The starting design was an antibody Fv directed at a DUF4267 domain-containing protein from a Xanthomonadales bacterium. All structures and binding outcomes here came from computational prediction, and none was measured experimentally.

Target sequence: MNKQTKTLAWRSVGFWLAAALALSQLGNALRVAFGAQAYSVYMGLPLSGGEGASWVVVYALRAFFLGSFAGYLLITSRYRVLSTMALLALVMPLGDFYLVWQAGGSAGTLARHGLIAAVLVAAWISLDRLARRQPDEARA

Starting design: VH: EVQLVESGGGLVKPGGSLKLSCAASGFDVLLYPMSWVRQTPEKRLELVAHIERFRDATYYPDTVKGRFTISRDNAKNTLYLQMSSLKSEDTAMYYCTRYDLPEGYFEYWGQGTTLTVSS VL: DIVMTQSHKFMSTSVGDRVSITCKASQDIEDDVAWYQQRPGQSPKLLIYSADDRYTGVPDRFTGSGSGTDFTFTISSVQAEDLAVYYCQQDDRWPPTFGGGTKLEIK

Modelled complex:
């Protein structure tokens, strides 16, 4: 029982990391729907009053797209694409880290963006390992 | 209970064509990667066609590429293998299988259907 | 493609004996090996996956071991119904490939 559960989870790490990242993107979009100002504080780049709130909503539209697209790729077992997407997505937490650092953000907020980058690296690697067990997309 | 039942095998002359069928029950063929694996008279096992879940992405080894086509009919819950330009080397028992990912094994096999390619 | 080699095509044993069948991969495939049993007139059946995990319903006498390139399938106490051909299969890299098979005969 425990051995089978542990083995299955190990081989599925890439799938579950991608699922968690997809859900986090959809969750970010939802958080913005409940308050762009509050989300900006959570992000570590707080807005001044109502100015810039529409740009946070523009971000939320992209987050919804990313989460939905990643979900579609998971359902259709497109693990090579998800692996590449995780690698390219590193620009987001690394850029966010830099912006929050320049703004004088807290160590806790910086650590959160750093953790997201680490999760993306783990997803990139583990999804690559899963993808090698499928036909090459170019050969399909 | 998962079952796979192959049919459509027979005797065919070189250059001929034949379509194999695999009736599945106990699961939906759209939801799982499906494969055809053949067993030669020398008892060697070889993957000859594969189709991914939810989409029509397929794989064929070079030995059969361009001659074999895997497909499925989701309404009939049936997997097919269309074979053309058949050669004597294609003589084998053909098994319908359900492939498991991420574990990477062939979990369920049908009873097989025999193709003989002979003058 | 990864080549899986089963060096013995035939092995003779007696009921009650311990027998081991080997399989060698052409490159490091970690623990990504499955073992199948094919009794005469039947289709292959999955017994072992991930080198050492028994598939559901498989008797305890069937075990697997190994990692890297060298893998072993063991029957701890052979029974008459274990007369079959045994295949290894790798799943480390597409396409999955099979060993040539080892026929177990009762002497």
């Amino acid at each position: 029982m425990n051995k089978q559960t542990k083995t299955l989870a190990w081989r599925s790490v890439g799938f579950w990391l991608a699922a968690a990242l997809a859900l986090s993107q959809l969750g970010n979009a939802l958080r913005v729907a409940f308050g762009a100002q509050a989300y900006s504080v959570y992000m570590g780049l707080p807005l001044s009053g109502g100015e810039g709130a529409s740009w946070v909503v523009v971000y939320a539209l992209r987050a919804f797209f990313l989460g939905s697209f990643a979900g579609y790729l998971l359902i259709t077992s497109r693990y090579r694409v998800l692996s590449t997407m995780a690698l390219l997505a590193l620009v987001m937490p690394l850029g966010d880290f830099y912006l929050v650092w320049q703004a004088g953000g807290s160590a806790g907020t910086l650590a959160r963006h750093g953790l997201i980058a680490a999760v993306l690296v783990a997803a990139w690697i583990s999804l690559d390992r899963l993808a090698r067990r499928q036909p090459d997309e170019a050969r399909a | 209970e998962v079952q796979l039942v192959e049919s459509g095998g027979g005797l065919v002359k070189p250059g001929g064509s034949l379509k194999l069928s695999c009736a599945a029950s106990g699961f939906d063929v759209l939801l799982y990667p499906m494969s055809w694996v053949r067993q030669t008279p020398e008892k060697r096992l070889e993957l000859v066609a594969h189709i991914e879940r939810f989409r029509d992405a397929t794989y064929y080894p070079d030995t059969v590429k361009g001659r074999f086509t895997i497909s499925r009919d989701n309404a009939k819950n049936t997997l097919y293998l269309q074979m053309s330009s058949l050669k004597s080397e294609d003589t084998a028992m053909y098994y319908c299988t359900r492939y498991d990912l991420p574990e990477g094994y062939f979990e369920y096999w049908g009873q097989g259907t025999t193709l003989t390619v002979s003058s | 493609d990864i080549v899986m080699t089963q060096s013995h095509k035939f092995m003779s044993t007696s009921v009650g004996d311990r027998v081991s069948i080997t399989c060698k991969a052409s490159q490091d495939i970690e623990d990504d090996v499955a073992w199948y049993q094919q009794r005469p007139g039947q289709s292959p059946k999955l017994l072992i996956y991930s080198a050492d995990d028994r598939y559901t319903g498989v008797p305890d006498r069937f075990t697997g071991s190994g990692s890297g390139t060298d893998f072993t399938f063991t029957i701890s106490s052979v029974q008459a119904e274990d007369l079959a051909v045994y295949y290894c299969q790798q799943d480390d890299r597409w396409p999955p490939t099979f060993g040539g098979g080892t026929k177990l005969e009762i002497k």

Numbering runs sequentially along each chain, without an antibody numbering scheme. Binder residues are marked heavy or light, and all others belong to the target.

Heavy CDR-H2 lay along the target from Ile75 to Arg78 and against Pro135, while CDR-H3 reached Tyr79, Leu130 and Arg11. Acidic light-chain residues formed salt bridges with Arg11, Arg129, Arg132 and Arg133, and light Trp94 rested on the stretch from Arg133 to Pro135. This design was the first baseline.

## Trial 1

Heavy L101F/P102V was combined with light P96Y. Heavy Leu101 had packed against Tyr79, Leu130 and Gln134, heavy Pro102 had touched Arg11 and hydrogen-bonded to Arg133, and light Pro96 had no lasting contact.

The variant ranked lower. Heavy Phe101 and light Tyr96 both reached Arg133, but heavy Val102 only grazed the target and heavy Glu103 lost its Arg11 salt bridge. The proline may have helped shape CDR-H3.

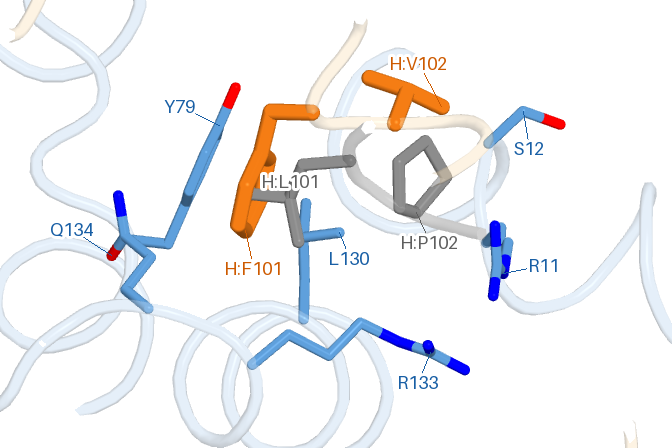
Heavy L101F/P102V near Arg11, Tyr79 and Leu130, with old side chains gray, new ones orange and target residues blue. In every panel, a dashed line is a polar contact in that particular model; some don't hold up in repeat predictions, and the text doesn't count them.

## Trial 2

Light D31S/D32H/D53Y replaced aspartates that had paired with Arg11 (light Asp31), paired with Arg11 and Arg133 (light Asp32), and touched Lys3 (light Asp53).

Predicted binding was weaker. Light His32 and Tyr53 kept contact with Arg133 and Lys3, respectively, but the salt bridges were gone. Removing so much negative charge probably suited this basic surface poorly.

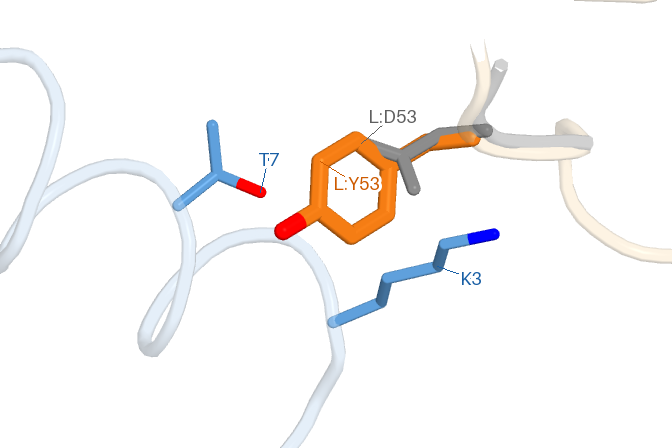
Light D53Y beside Lys3 and Thr7.

## Trial 3

Heavy L101F returned with light D92F/W94F. Heavy Leu101 had sat against Tyr79, Leu130 and Gln134. Light Asp92 had formed a salt bridge with Arg132, and light Trp94 had covered Arg133 to Pro135.

This combination outperformed in silico and became the baseline. Heavy Phe101 added contact with Arg133, and light Phe94 preserved the tryptophan's contacts. Light Phe92 packed against Arg132 and kept its backbone hydrogen bond, while light Asp32 took up a salt bridge to that arginine. Aromatic rings pack well along arginine side chains, which may explain the shared gain.

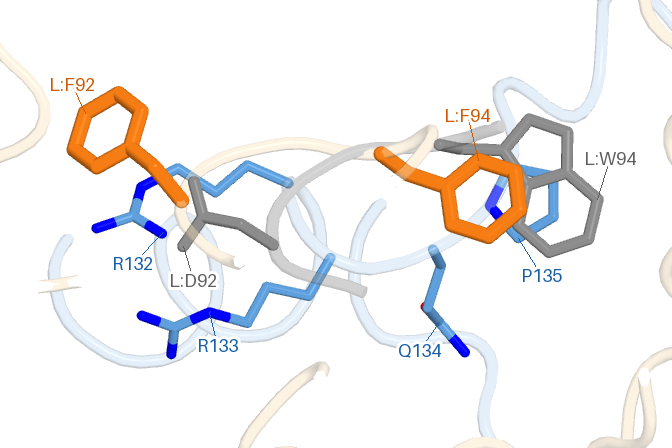
Light D92F/W94F along Arg132 to Pro135.

## Trial 4

Heavy R53K/T58G altered CDR-H2, where heavy Arg53 had hydrogen-bonded to Ser77 and heavy Thr58 had brushed Ala140.

The pair was predicted to improve binding and was carried forward. Heavy Lys53 both bonded to and packed against Ser77, heavy Phe54 regained contact with Ile75, and heavy Arg55 bonded to the Ser77 backbone. Heavy Gly58 stayed peripheral. Smaller residues may have let the loop settle more closely.

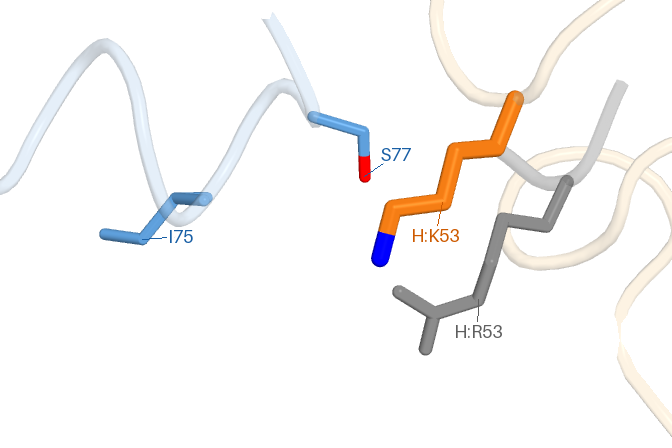
Heavy R53K near Ile75 and Ser77.

## Trial 5

Heavy P102V was paired with light D53T. The proline had packed on and bonded to Arg11, and the aspartate had touched Lys3 and bonded to Thr7.

The design underperformed in silico. Heavy Val102 made backbone hydrogen bonds to Arg11 and Arg133 but lacked the proline's packing, and light Thr53 merely skimmed Gln4. As in trial 1, losing the proline ring was a plausible cause.

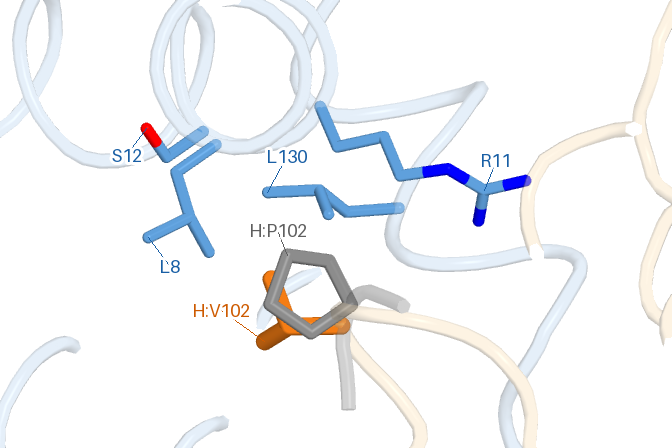
Heavy P102V near Leu8, Arg11, Ser12 and Leu130.

## Trial 6

Heavy R55Q came with light Y49W/Y55N. Heavy Arg55 had bonded to the Ser77 backbone and paired with Glu137, close to the like-charged Arg78. Light Tyr49, a framework residue, had touched Gln4, while light Tyr55 had no steady partner.

The substitutions were predicted to be tolerated, and the baseline stood. Light Trp49 spread across Gln4, Thr7, Leu8 and Arg11, whereas heavy Gln55 kept only its packing on Arg78. A gain and a loss may have cancelled.

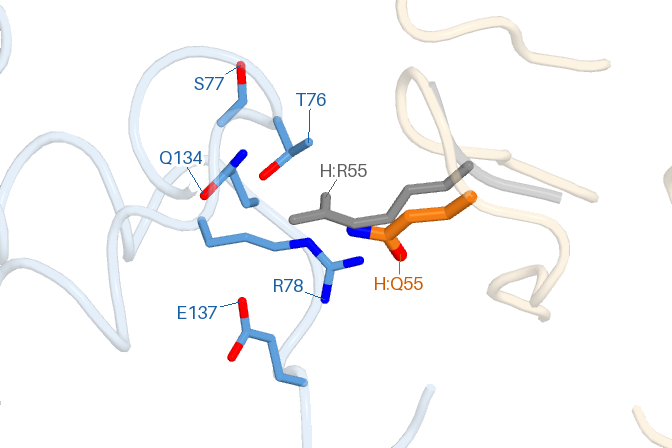
Heavy R55Q near Ser77, Arg78 and Glu137.

## Trial 7

Heavy H50R and light F94T changed residues that had both touched Pro135, with the phenylalanine also covering Arg133 and Gln134.

Predicted binding was much weaker. Heavy Arg50 bonded to the Arg133 backbone and light Thr94 kept its backbone bond to Arg132, but neither packed on Pro135. Proline stacks well against rings, so removing both probably cost a useful fit.

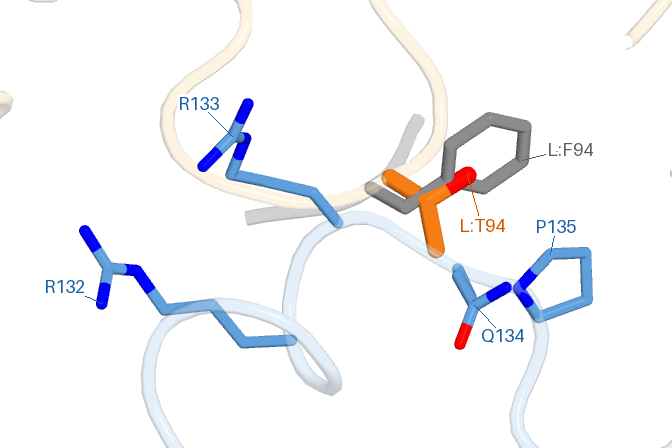
Light F94T along Arg132 to Pro135.

## Trial 8

Heavy E52A accompanied the reversion light F92D. Heavy Glu52 had bonded to Gln134 and touched Pro135, and light Phe92 had lain against Arg132.

The changes were predicted to impair binding. Heavy Ala52 made no lasting contact, and neighboring CDR-H2 residues lost their bonds to Ser77. Light Asp92 recovered its Arg132 salt bridge, which apparently could not make up for the losses.

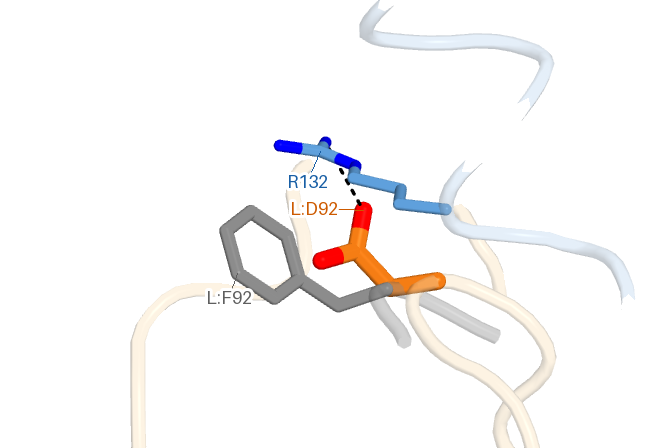
Light F92D beside Arg132.

## Trial 9

Heavy R55L joined light D91W/F92D. Heavy Arg55 had engaged Ser77, Arg78 and Glu137, light Asp91 had paired with Arg11 and Arg133, and light Phe92 had packed on Arg132.

This variant ranked far lower. Heavy Leu55 touched only Arg78, and light Asp92 again paired with Arg132. Light Trp91 packed against its arginines without salt bridges, and CDR-H3 lost its backbone bonds to Arg11. The bulky ring may have disturbed that junction, though its effect was not isolated.

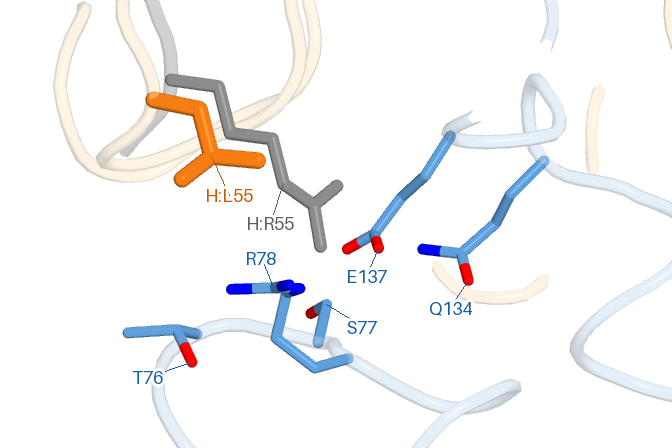
Heavy R55L near Thr76, Arg78 and Glu137.

## Trial 10

Heavy R55L was tried with light R93W. Each arginine had packed against a target arginine, Arg78 and Arg132 respectively, and heavy Arg55 had also bonded to Ser77 and Glu137.

The pair was predicted to be damaging. Light Trp93 still lay on Arg132, but heavy Leu55 had no stable contact. Relieving like-charge repulsion seemingly did not repay the lost polar interactions.

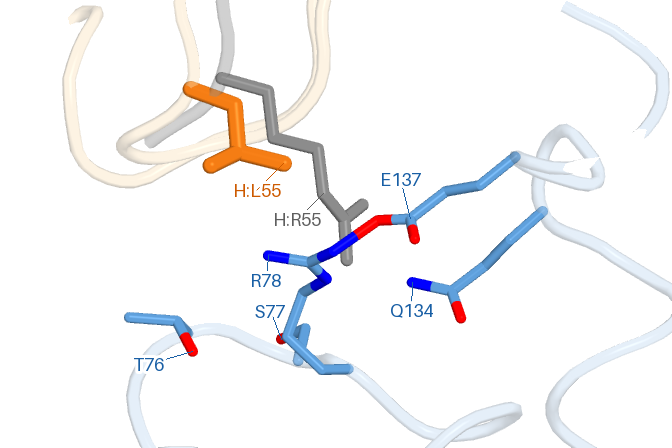
Heavy R55L with Ser77, Arg78 and Glu137.

## Trial 11

Light S50W/R93E replaced a serine that had grazed Thr7 and Arg11 and the arginine lying against Arg132.

Predicted binding was about the same, so neither was kept. Light Trp50 packed on Leu8 and Arg11, but CDR-H3 lost its backbone bonds to Arg11, perhaps offsetting the gain. Light Glu93 formed no salt bridge despite the arginines nearby.

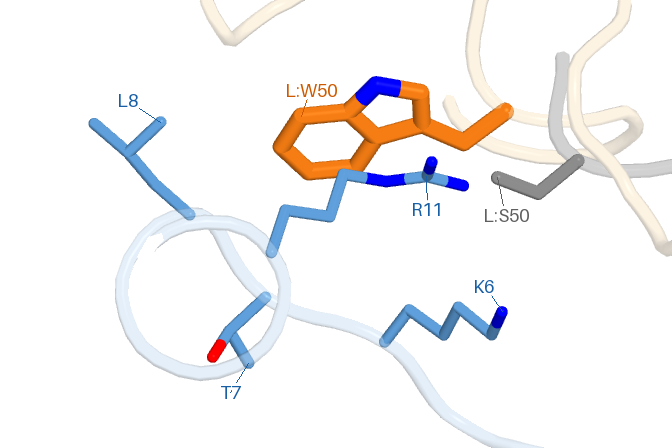
Light S50W near Thr7, Leu8 and Arg11.

## Trial 12

Heavy K53L was combined with light T56Y/F92E. Heavy Lys53 had bonded to Ser77, light Thr56 had brushed Gln4, and light Phe92 had packed on Arg132 and bonded to it through the backbone.

The design underperformed badly in silico. Heavy Leu53 could offer no side-chain hydrogen bond, light Tyr56 found no partner, and light Glu92 held only a salt bridge to Arg132. CDR-H3 also lost contacts with Arg11, suggesting a wider shift in the fit.

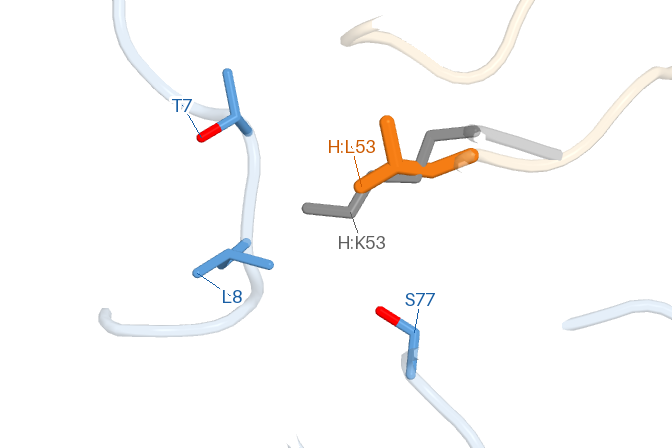
Heavy K53L near Thr7, Leu8 and Ser77, with the old binder laid onto the new pose.

## Trial 13

In light Y49A/Y55W/F94V, light Tyr49 had touched Gln4, light Tyr55 had no steady contact, and light Phe94 had bonded to Arg132 and covered Arg133 to Pro135.

The set was predicted to impair binding severely. Light Trp55 reached Gln4 and Thr7, but light Ala49 hardly met the target. Light Val94 lost the Arg132 bond and Arg133 packing, and heavy Phe101 slipped off Arg133 and Gln134. Together with trial 7, this suggested that light position 94 needed a ring.

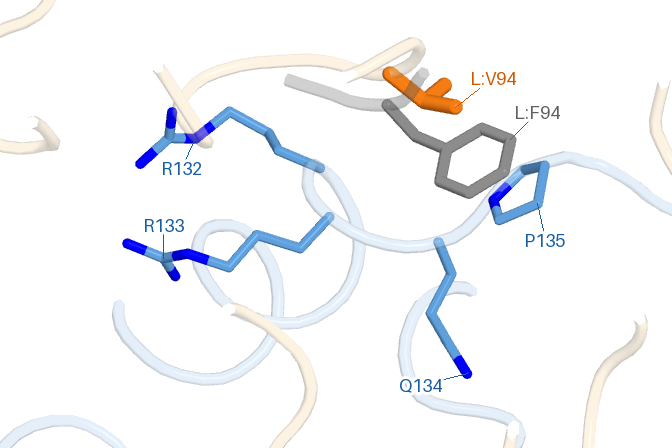
Light F94V along Arg132 to Pro135.

## Trial 14

Light Y55H/D91S changed a tyrosine without a steady partner and the aspartate paired with Arg11 and Arg133.

The variant ranked level with the baseline and was not adopted. Light His55 stayed clear of the target, and light Ser91 kept the backbone bond to Arg133 without the salt bridges. Compared with trial 9, this hinted that small size mattered more than charge at light position 91.

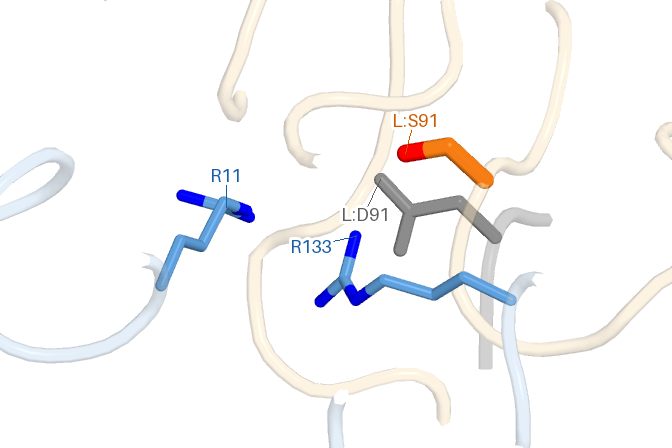
Light D91S near Arg11 and Arg133.

## Trial 15

Heavy Y105I came with light Y49W/D53T. Heavy Tyr105 had grazed Gln4, light Tyr49 had packed on it, and light Asp53 had touched Lys3 and bonded to Thr7.

The combination was predicted to be advantageous and became the baseline. Light Trp49 bonded to Gln4 and covered Gln4, Thr7, Leu8 and Arg11. Light Thr53 kept the aspartate's contacts and added Gln4, while heavy Ile105 had no steady contact. Broader coverage of this helix probably helped, but context mattered, since each light substitution had appeared earlier without a net gain.

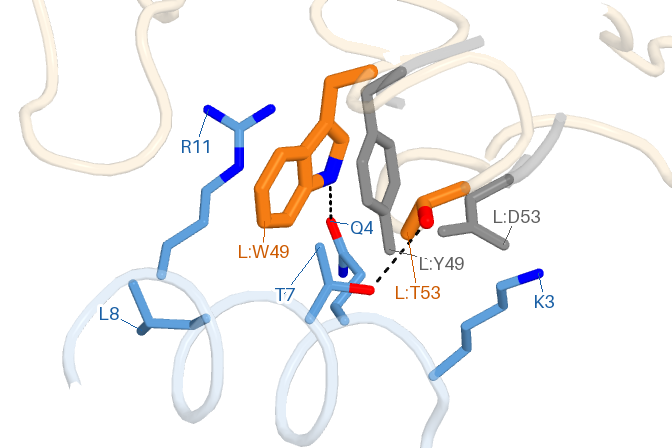
Light Y49W/D53T near Lys3, Gln4, Thr7, Leu8 and Arg11.

## Trial 16

Heavy E52Q/R55Q/D100L neutralized charged residues. Heavy Glu52 had bonded to Gln134, heavy Arg55 had engaged the Thr76 backbone, Arg78 and Glu137, and heavy Asp100 had no lasting contact.

The result ranked lower. Heavy Gln52 kept only packing on Pro135, heavy Gln55 barely reached the target, and heavy Leu100 gained nothing. Heavy Lys53 and Phe54 also lost contacts, suggesting that CDR-H2 had loosened as a whole.

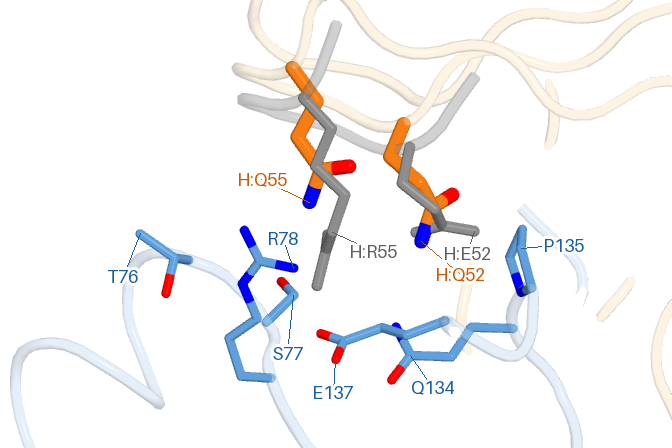
Heavy E52Q/R55Q near Thr76, Arg78, Gln134 and Glu137.

## Trial 17

Light W49Y/F92D restored the starting residues in place of the tryptophan spanning Gln4 to Arg11 and the phenylalanine on Arg132.

Predicted binding became far weaker. Light Tyr49 kept only the Gln4 hydrogen bond, and CDR-H3 lost its packing on Leu8. Light Asp92 paired with Arg132 while light Asp32 stopped doing so. Aromatic packing was thus given up for what looked like a mere exchange of salt bridges.

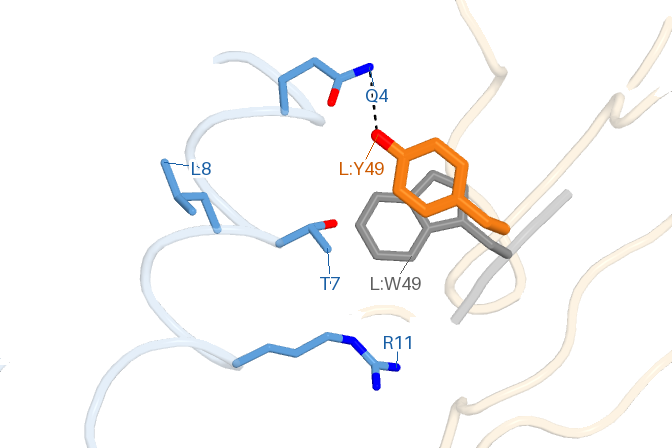
Light W49Y near Gln4, Thr7, Leu8 and Arg11.

## The final design

The best design came from trial 15 and carried heavy R53K/T58G/L101F/Y105I and light Y49W/D53T/D92F/W94F. It ranked far higher than the start, with a confidently predicted interface.

Final design: VH: EVQLVESGGGLVKPGGSLKLSCAASGFDVLLYPMSWVRQTPEKRLELVAHIEKFRDAGYYPDTVKGRFTISRDNAKNTLYLQMSSLKSEDTAMYYCTRYDFPEGIFEYWGQGTTLTVSS VL: DIVMTQSHKFMSTSVGDRVSITCKASQDIEDDVAWYQQRPGQSPKLLIWSADTRYTGVPDRFTGSGSGTDFTFTISSVQAEDLAVYYCQQDFRFPPTFGGGTKLEIK

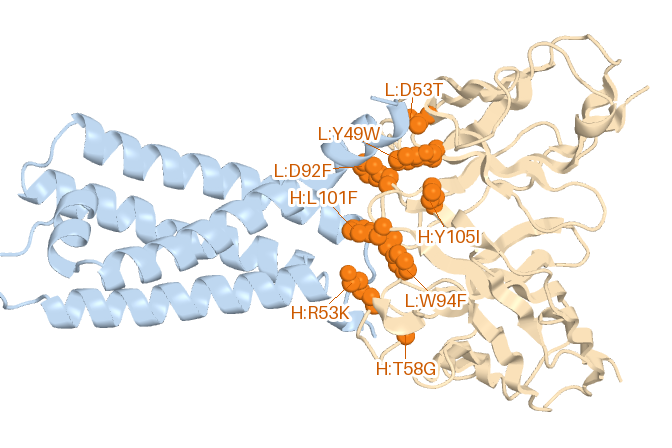
The final complex, with the target pale blue, the binder pale orange and side chains that differ from the start as orange spheres.

## What the target wants

The predictions favored aromatic packing supported by well-placed charges, although no substitution was tested alone. The stretch from Arg132 to Pro135 was best met by phenylalanines at light 92, light 94 and heavy 101, with heavy His50 against Pro135. The helix from Lys3 to Arg11 suited light Trp49, light Thr53 and heavy Pro102. Light Asp32 supplied negative charge to Arg11, Arg132 and Arg133, while light 91 accepted aspartate or serine.

In CDR-H2, the predictions favored long polar side chains: heavy Glu52 for Gln134, heavy Lys53 for Ser77, and heavy Arg55 for the nearby backbone and Glu137. They argued against leucine at heavy 53 or 55, valine at heavy 102, bulk at light 91, small side chains at light 94, and stripping the light-chain aspartates together. Despite the target's many arginines, every variant that replaced light Phe92 with an acid ranked lower.